# Fitting a minibinder to the helical face of an Hpt domain

The surface we are looking at is built from neighboring helices of an Hpt domain-containing protein from Oceanospirillaceae. Leucines, valines and methionines lie along it, flanked by acidic residues on one side and by serines and an asparagine on the other. A 74-residue minibinder covers it, mainly with its second helix and the loop leading into that helix.

Here is the target: MGSMADHFDLESFEMLKDVMEDEFDELLTVYVKDSDQRLPTLHQALHESDATQLRELAHSFKGSSSNISAAPLAELCRQVEQAARDEQLHDLDVVLSQIDVEYAQVRALIQTLL

And here is the starting binder: DDLDVEISEDSLIVLLREYGLDDVSEDLKFLFAKFFIKLFTRYVKEAKGGKDPPLEFKAVFNEIKNIIRAEARR

Predicted complex (target, then binder):
């Protein structure tokens, strides 16, 4: 089983769980639903070389991921956001592939908690 | 106390924008707004200001304080 500690800041994640109580499962469920729809649009924005949309999508994915304590995923999103801000899109297909892999791990771990 | 003030919808919108949450789904925005308010209550009101939040939430904590102080001036 993939380790939570490899993909989440455990202290922050346990705080989120403790604070949200009976709404924690719903938060994770809605995060997955939002992210499942966002990830294809991130890829489409890169395909279209739309740096503005890429930056905005990455910014929001970074925000939601960091707030559920998915720190490695949030860092990858930060890299996309920064590269899009700088209009340096040439290497982002690699970073988006890394996001695909990391999100799959985050998603699988979340599903085990639900 | 300045910590007894209810946070307005407009102030929540500002907070969500600062943490990258203004463009996520409406249901997700609402749940994260609840998280931020509950977090603030846990670490400021219940701990009498004596407990530090986890480091990564320190900025959101301080921004909620600023919002509450601004609401109290109204």
């Amino acid at each position: 089983m993939g380790s939570m500690a490899d993909h989440f800041d455990l202290e922050s994640f346990e705080m989120l769980k403790d604070v949200m109580e009976d709404e924690f499962d719903e938060l994770l469920t809605v995060y997955v639903k939002d992210s499942d729809q966002r990830l294809p649009t991130l890829h489409q924005a890169l395909h279209e070389s739309d740096a503005t949309q890429l930056r905005e999508l990455a910014h929001s994915f970074k925000g939601s991921s960091s707030n559920i304590s998915a720190a490695p995923l949030a860092e990858l999103c930060r890299q996309v956001e920064q590269a899009a801000r700088d209009e340096q899109l040439h290497d982002l297909d690699v970073v988006l592939s890394q996001i695909d892999v990391e999100y799959a791990q985050v998603r699988a771990l979340i599903q085990t908690l639900l | 106390d300045d910590l007894d003030v209810e946070i307005s919808e407009d102030s929540l919108i500002v907070l969500l924008r600062e943490y990258g949450l203004d463009d996520v789904s409406e249901d997700l925005k609402f749940l994260f707004a609840k998280f931020f308010i509950k977090l603030f209550t846990r670490y400021v009101k219940e701990a009498k200001g004596g407990k530090d939040p986890p480091l990564e939430f320190k900025a959101v904590f301080n921004e909620i304080k600023n919002i509450i102080r601004a609401e109290a001036r109204r």

Every structure and effect you will see is a model's prediction, and no binding was measured. Each mutant is compared with the template, meaning the best design so far. Mutations are always in the binder, and they come in pairs, so we can seldom assign an effect to just one.

## The loop and the start of the second helix

We begin with V24→I/L28→M, which is computed to be unfavorable. Binder L28 rests against target V30, Y31 and D34, and methionine reaches the same residues. Position 24 only skims the target, before and after. The contacts hardly change, so they don't explain the loss.

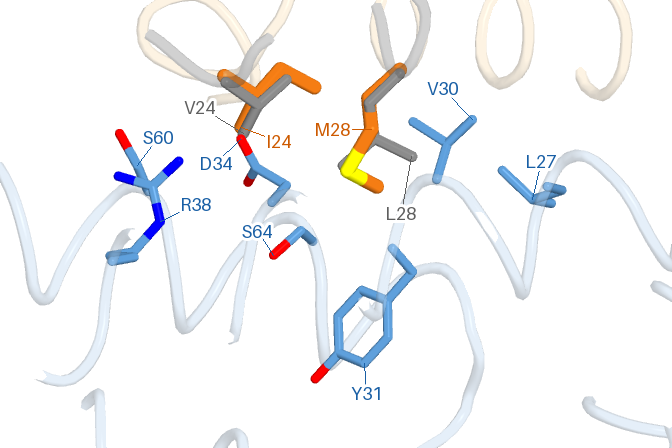
V24→I/L28→M near target V30, Y31, D34 and S60, with old side chains in gray, new ones in orange and target residues in blue. Dashes in these pictures mark polar contacts in a single prediction; the text goes by what most predictions agree on, which may be fewer bonds.

Now take G20→N/L28→R. By the model, this mutant is far less likely to bind, and it cannot be placed reliably on the target. Arginine brings a charge to the largely nonpolar site at target V30 and Y31, while asparagine replaces a flexible loop glycine near target H59 and S60. Either could be responsible.

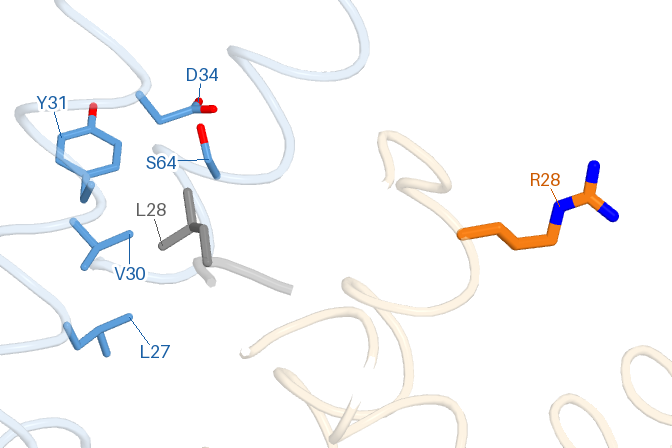
L28→R, overlaid on the template's pose, beside target V30, Y31 and D34.

The pair D27→E/L31→N is computed to be favorable. Binder E27 keeps the aspartate's contact with target V30 and, being longer, forms a salt bridge with target K33, although it also comes close to the like charge of target E26. Binder L31 lay across target E26, L27 and V30, whereas asparagine touches only L27. The loop region adjusts too: binder Y19 gains a backbone hydrogen bond to target N67, and binder D23 loses one to target R38. The new salt bridge may help, as may a polar residue beside an acidic edge. This mutant becomes the template.

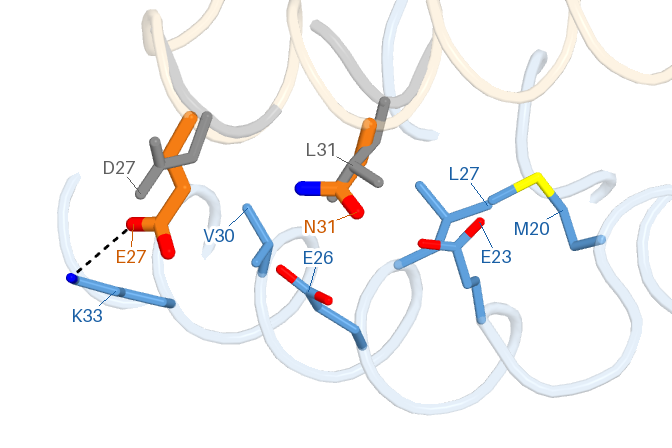
D27→E/L31→N among target E26, L27, V30 and K33.

With L28→I/K34→R, the computed effect is strongly unfavorable, and the model finds no convincing complex. Both mutations look mild. But isoleucine branches closer to the backbone than leucine, and arginine has a broader tip than binder K34, which pairs with target E23 and E26. Perhaps shape matters here as well as chemical class.

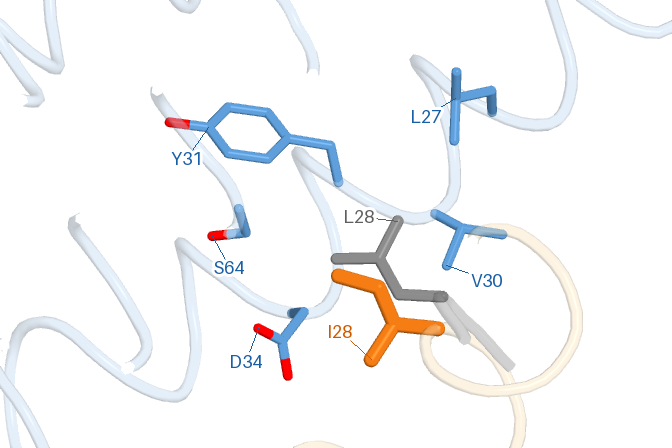
L28→I next to target V30, Y31 and D34.

## Along the middle of the second helix

V24→L/F32→H makes binding much less likely, by the model, and leaves the binder's position uncertain. In the template, binder V24 leans on target S60, and binder F32 sits among target L27, N67 and I68. Histidine is smaller and more polar, probably a poor match for that leucine and isoleucine, though the bulkier loop residue could also contribute.

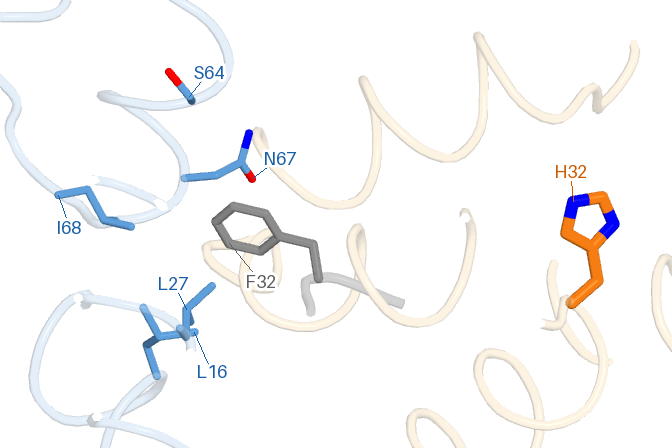
F32→H, overlaid on the template's pose, with target L27, S64, N67 and I68.

What about F35→L/R42→L? It is computed to be unfavorable. Leucine at 35 still meets target L16, V19 and M20, as phenylalanine did. The visible loss is at binder R42, which had salt bridges to target D18 and E21 and a hydrogen bond to the D18 backbone. Leucine can make none of these and only grazes target M15 and V19, which plausibly accounts for the result.

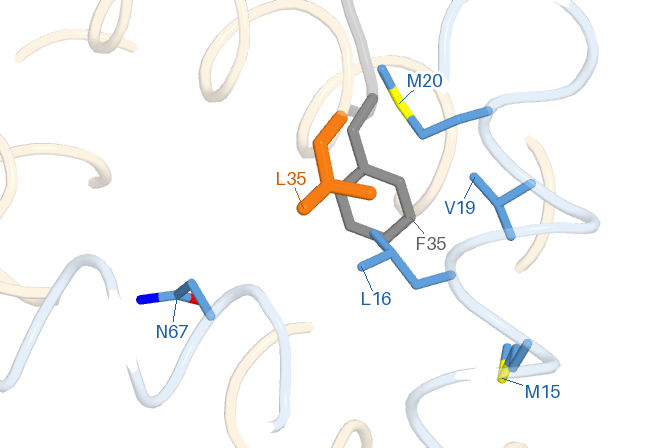
F35→L facing target L16, V19 and M20.

Next is F35→M/L39→I, and this mutant is more likely to bind, by the model. Binder M35 keeps target L16 and M20 but gives up V19, which binder I39 touches just as the leucine did. Elsewhere, binder F32 regains contact with target S64 and binder P54 with target M15, while binder L21 leaves target N67. A flexible methionine may let the helix settle more comfortably, but we cannot separate its effect from the isoleucine's. We carry both into the template.

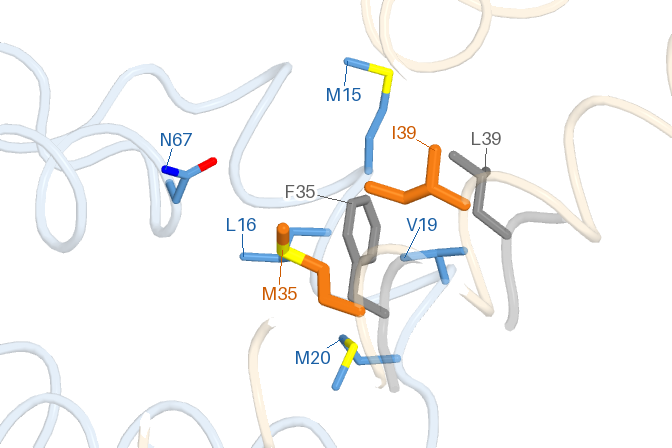
F35→M/L39→I against target L16, V19 and M20.

## Polar contacts around the rim

S25→A/K38→I is computed to be highly unfavorable, with no dependable binding geometry. Binder S25 holds target D34 through both backbone and side chain, and alanine lacks the hydroxyl. Binder K38 lays its carbon chain along target V19 and M20 and ends in a salt bridge with E23, which isoleucine cannot form. Polar attachments at well-separated sites are removed together.

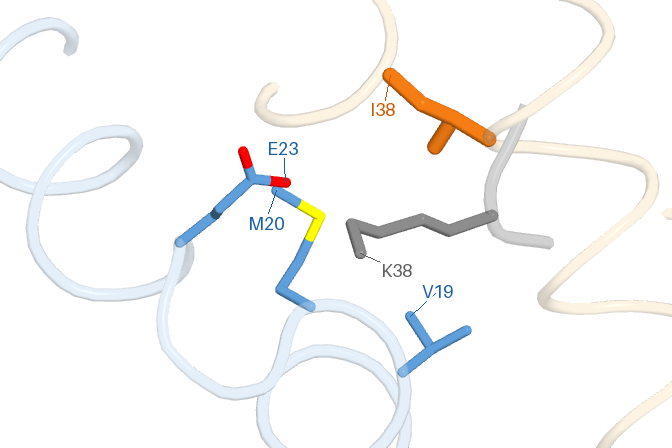
K38→I, overlaid on the template's pose, near target V19, M20 and E23.

For Y19→Q/E56→K, the computed effect is about neutral. Binder Q19 still hydrogen bonds to target N67, replacing the backbone bond seen with tyrosine. Binder K56 trades the glutamate's hydrogen bond to target S12 for a salt bridge with D9 and a contact with S12. These may be roughly even exchanges, and the template stays.

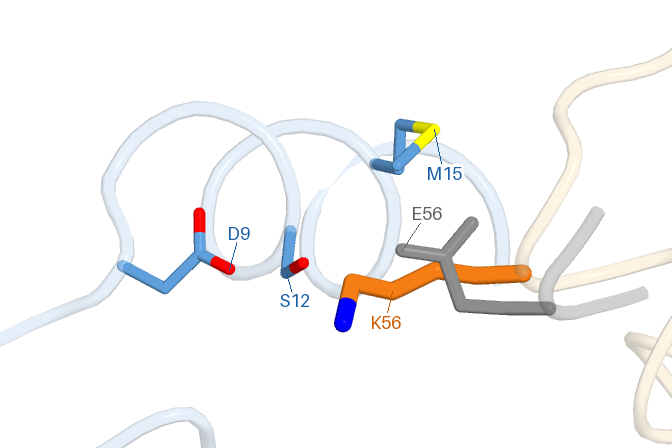
E56→K beside target D9, S12 and M15.

By the model, N31→L/R42→H is less likely to bind. Leucine at 31 recovers its old contacts with target E26 and V30, so touching more of the target is not enough. Histidine at 42 stays against target V19 but loses the salt bridge to D18, and binder F57 comes away from V19. The missing charge is a reasonable suspect, which means we cannot read this as proof that asparagine is preferable at 31.

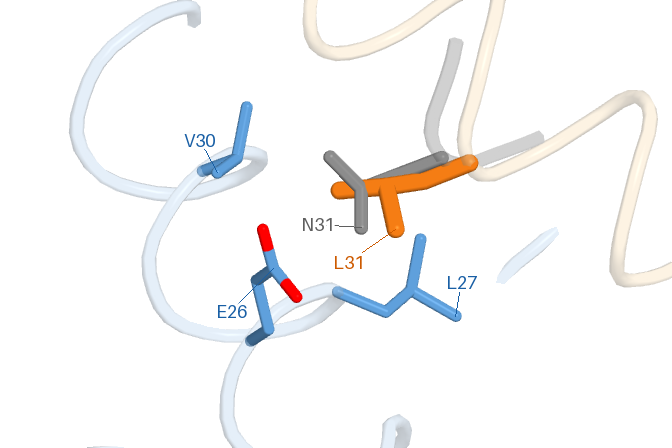
N31→L alongside target E26, L27 and V30.

A large unfavorable effect is computed for F36→Y/R42→W. Binder F36 only brushed target N67, and tyrosine now hydrogen bonds to it. Tryptophan at 42 keeps target V19, but the salt bridge to D18 disappears again. Binder D23 gains bonds to target R38 and S60, yet binder Y19 and S25 lose hydrogen bonds, and binder F32 slips off target I68. The disturbance seems to spread across the interface.

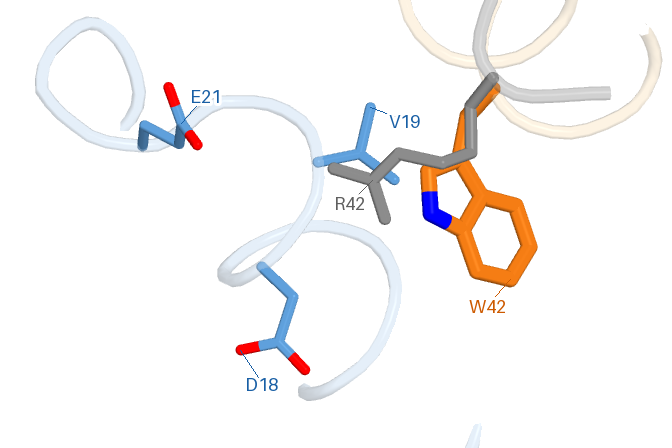
R42→W near target D18, V19 and E21.

F36→Y/K38→I combines mutations we have already met, and it is computed to be unfavorable. Tyrosine again bonds to target N67, and binder Y19 again loses its backbone bond there, so the two may compete. Binder I38 retains target V19 but loses M20 and E23. The penalty is smaller than when either mutation had its earlier partner, hinting that S25→A and R42→W carried costs of their own.

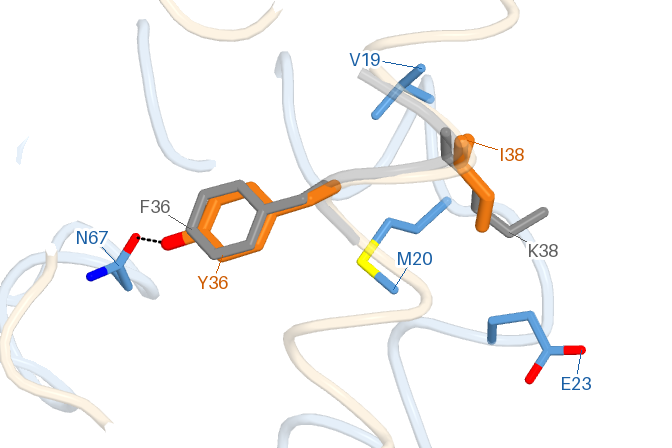
F36→Y/K38→I with target V19, M20, E23 and N67.

Then comes S25→F/E56→D, far less likely to bind by the model, which settles on no clear arrangement. Phenylalanine puts a large ring where the serine's hydroxyl met target D34. Aspartate may be too short to keep the glutamate's bond to target S12. Since position 56 accepted lysine in an earlier pair, I suspect the serine more.

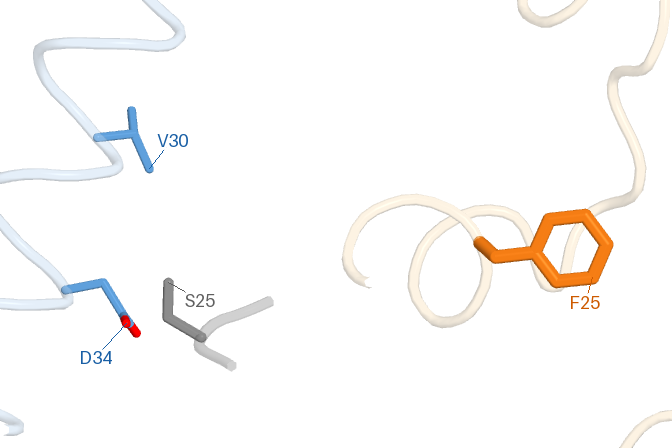
S25→F, overlaid on the template's pose, by target V30 and D34.

## The nonpolar center and its neighbors

The mutant L28→V/N31→I is computed to be very unfavorable. The shorter valine keeps target V30 and D34 but no longer reaches Y31. Isoleucine at 31 adds target E26 and V30. Meanwhile, binder E18 and G20 make new backbone bonds to target H59 and S60, as binder S25 lets go of D34 and binder Y19 loses its bond to N67. The changed packing appears to shift the loop off its earlier attachments.

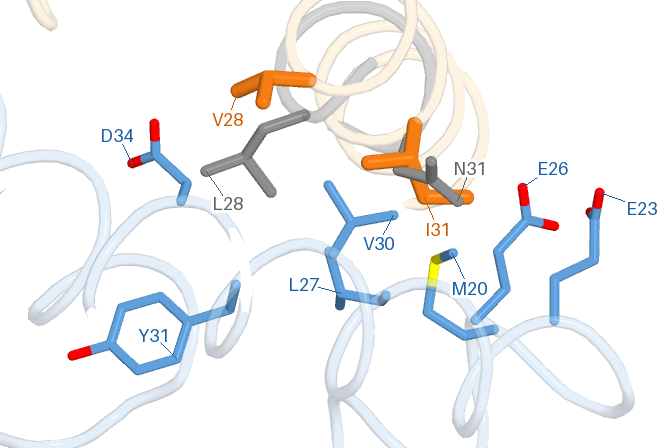
L28→V/N31→I among target E26, L27, V30, Y31 and D34.

With L21→F/F32→L, binding is much less likely, by the model, and the predicted placement is unreliable. Binder L21 fits against target G63 and S64, where a ring may be too bulky. Binder F32 spans target L27, S64, N67 and I68, a space that leucine may underfill.

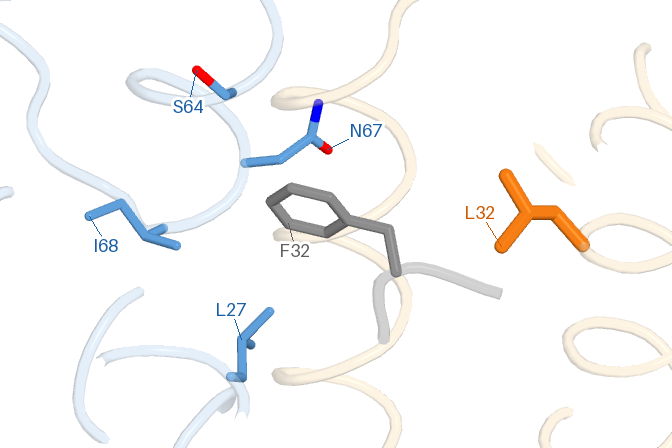
F32→L, overlaid on the template's pose, facing target L27, S64, N67 and I68.

L21→V/F57→I shrinks two nonpolar side chains and is computed to be sharply unfavorable. Neither new residue keeps a consistent contact with the target. Position 21 loses target G63 and S64, and position 57 loses target M15 and V19. Both sites may need more reach than these side chains offer.

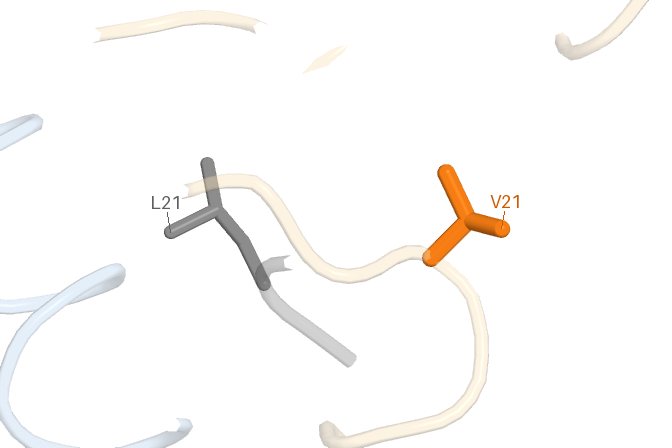
L21→V, with the earlier binder overlaid on the new pose and no target residue near enough to draw.

For D22→I/L28→K, the model makes binding far less likely and offers no trustworthy complex. Binder D22 only just reached target H59, while lysine puts a charge where binder L28 covered target V30 and Y31. Every replacement of L28, charged or nonpolar, has been in a less favored mutant. That suggests a specific fit for leucine, although it was never changed alone.

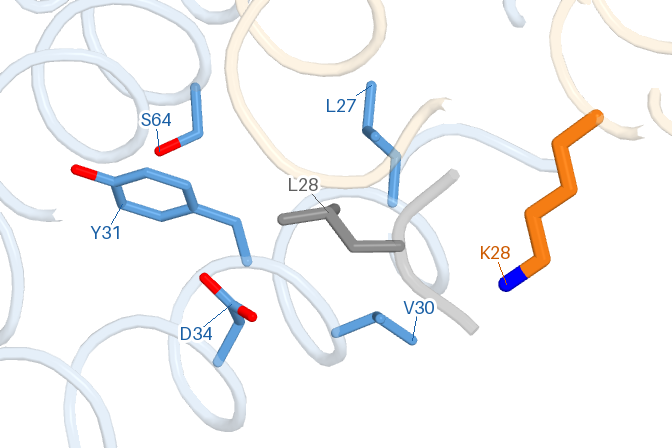
L28→K, overlaid on the template's pose, next to target V30, Y31 and D34.

F32→I/I39→V is computed to be markedly unfavorable. Binder I32 keeps target N67 but loses L27, S64 and I68. Binder V39 retreats to a faint contact with target L16 and V19, and binder Y19 loses its bond to target N67. Both smaller side chains seem to leave the interface underfilled.

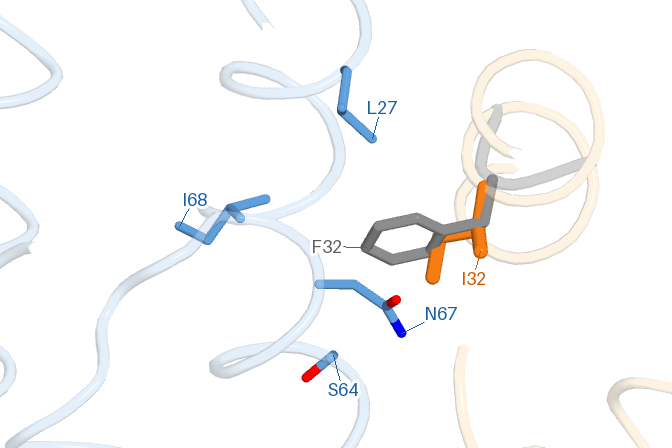
F32→I with target L27, S64, N67 and I68.

## What this surface asks for

The best design carries D27→E/L31→N/F35→M/L39→I. By the model it is far more likely to bind than the starting design, and its interface is predicted with confidence.

Its sequence is: DDLDVEISEDSLIVLLREYGLDDVSEELKFNFAKMFIKIFTRYVKEAKGGKDPPLEFKAVFNEIKNIIRAEARR

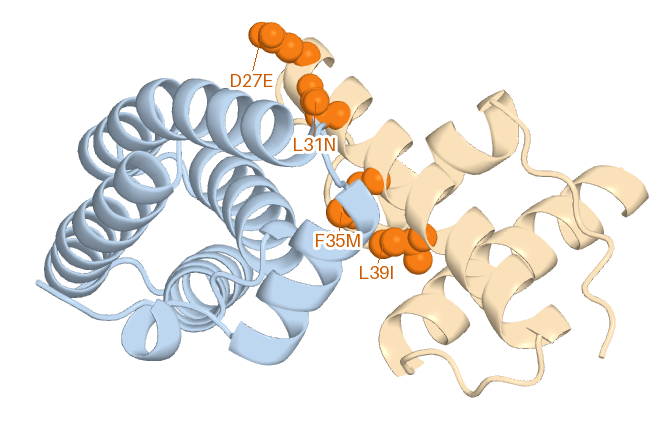
The final complex, with the target in pale blue, the binder in pale orange and the side chains that differ from the start as orange spheres.

The predictions, all drawn from paired mutations, favor a closely fitted nonpolar center. On the binder, that means leucine at 28 against target V30 and Y31, phenylalanine at 32 reaching target L27 and I68, and leucine at 21 over target G63 and S64. Binder M35, I39 and F57 cover the patch formed by target M15, L16, V19 and M20.

Around that center, they favor positive side chains facing the target's acidic edge: binder K34 and K38 at target E23, and binder R42 at target D18. They also favor serine at 25 for target D34, and glutamate at 27 for target K33, together with asparagine at 31. Binder positions 19 and 56 look more forgiving.

What the predictions discourage is shrinking or charging the central side chains, removing the serine's hydroxyl, or trading the basic residues for nonpolar ones, even when the mutant picks up new contacts elsewhere.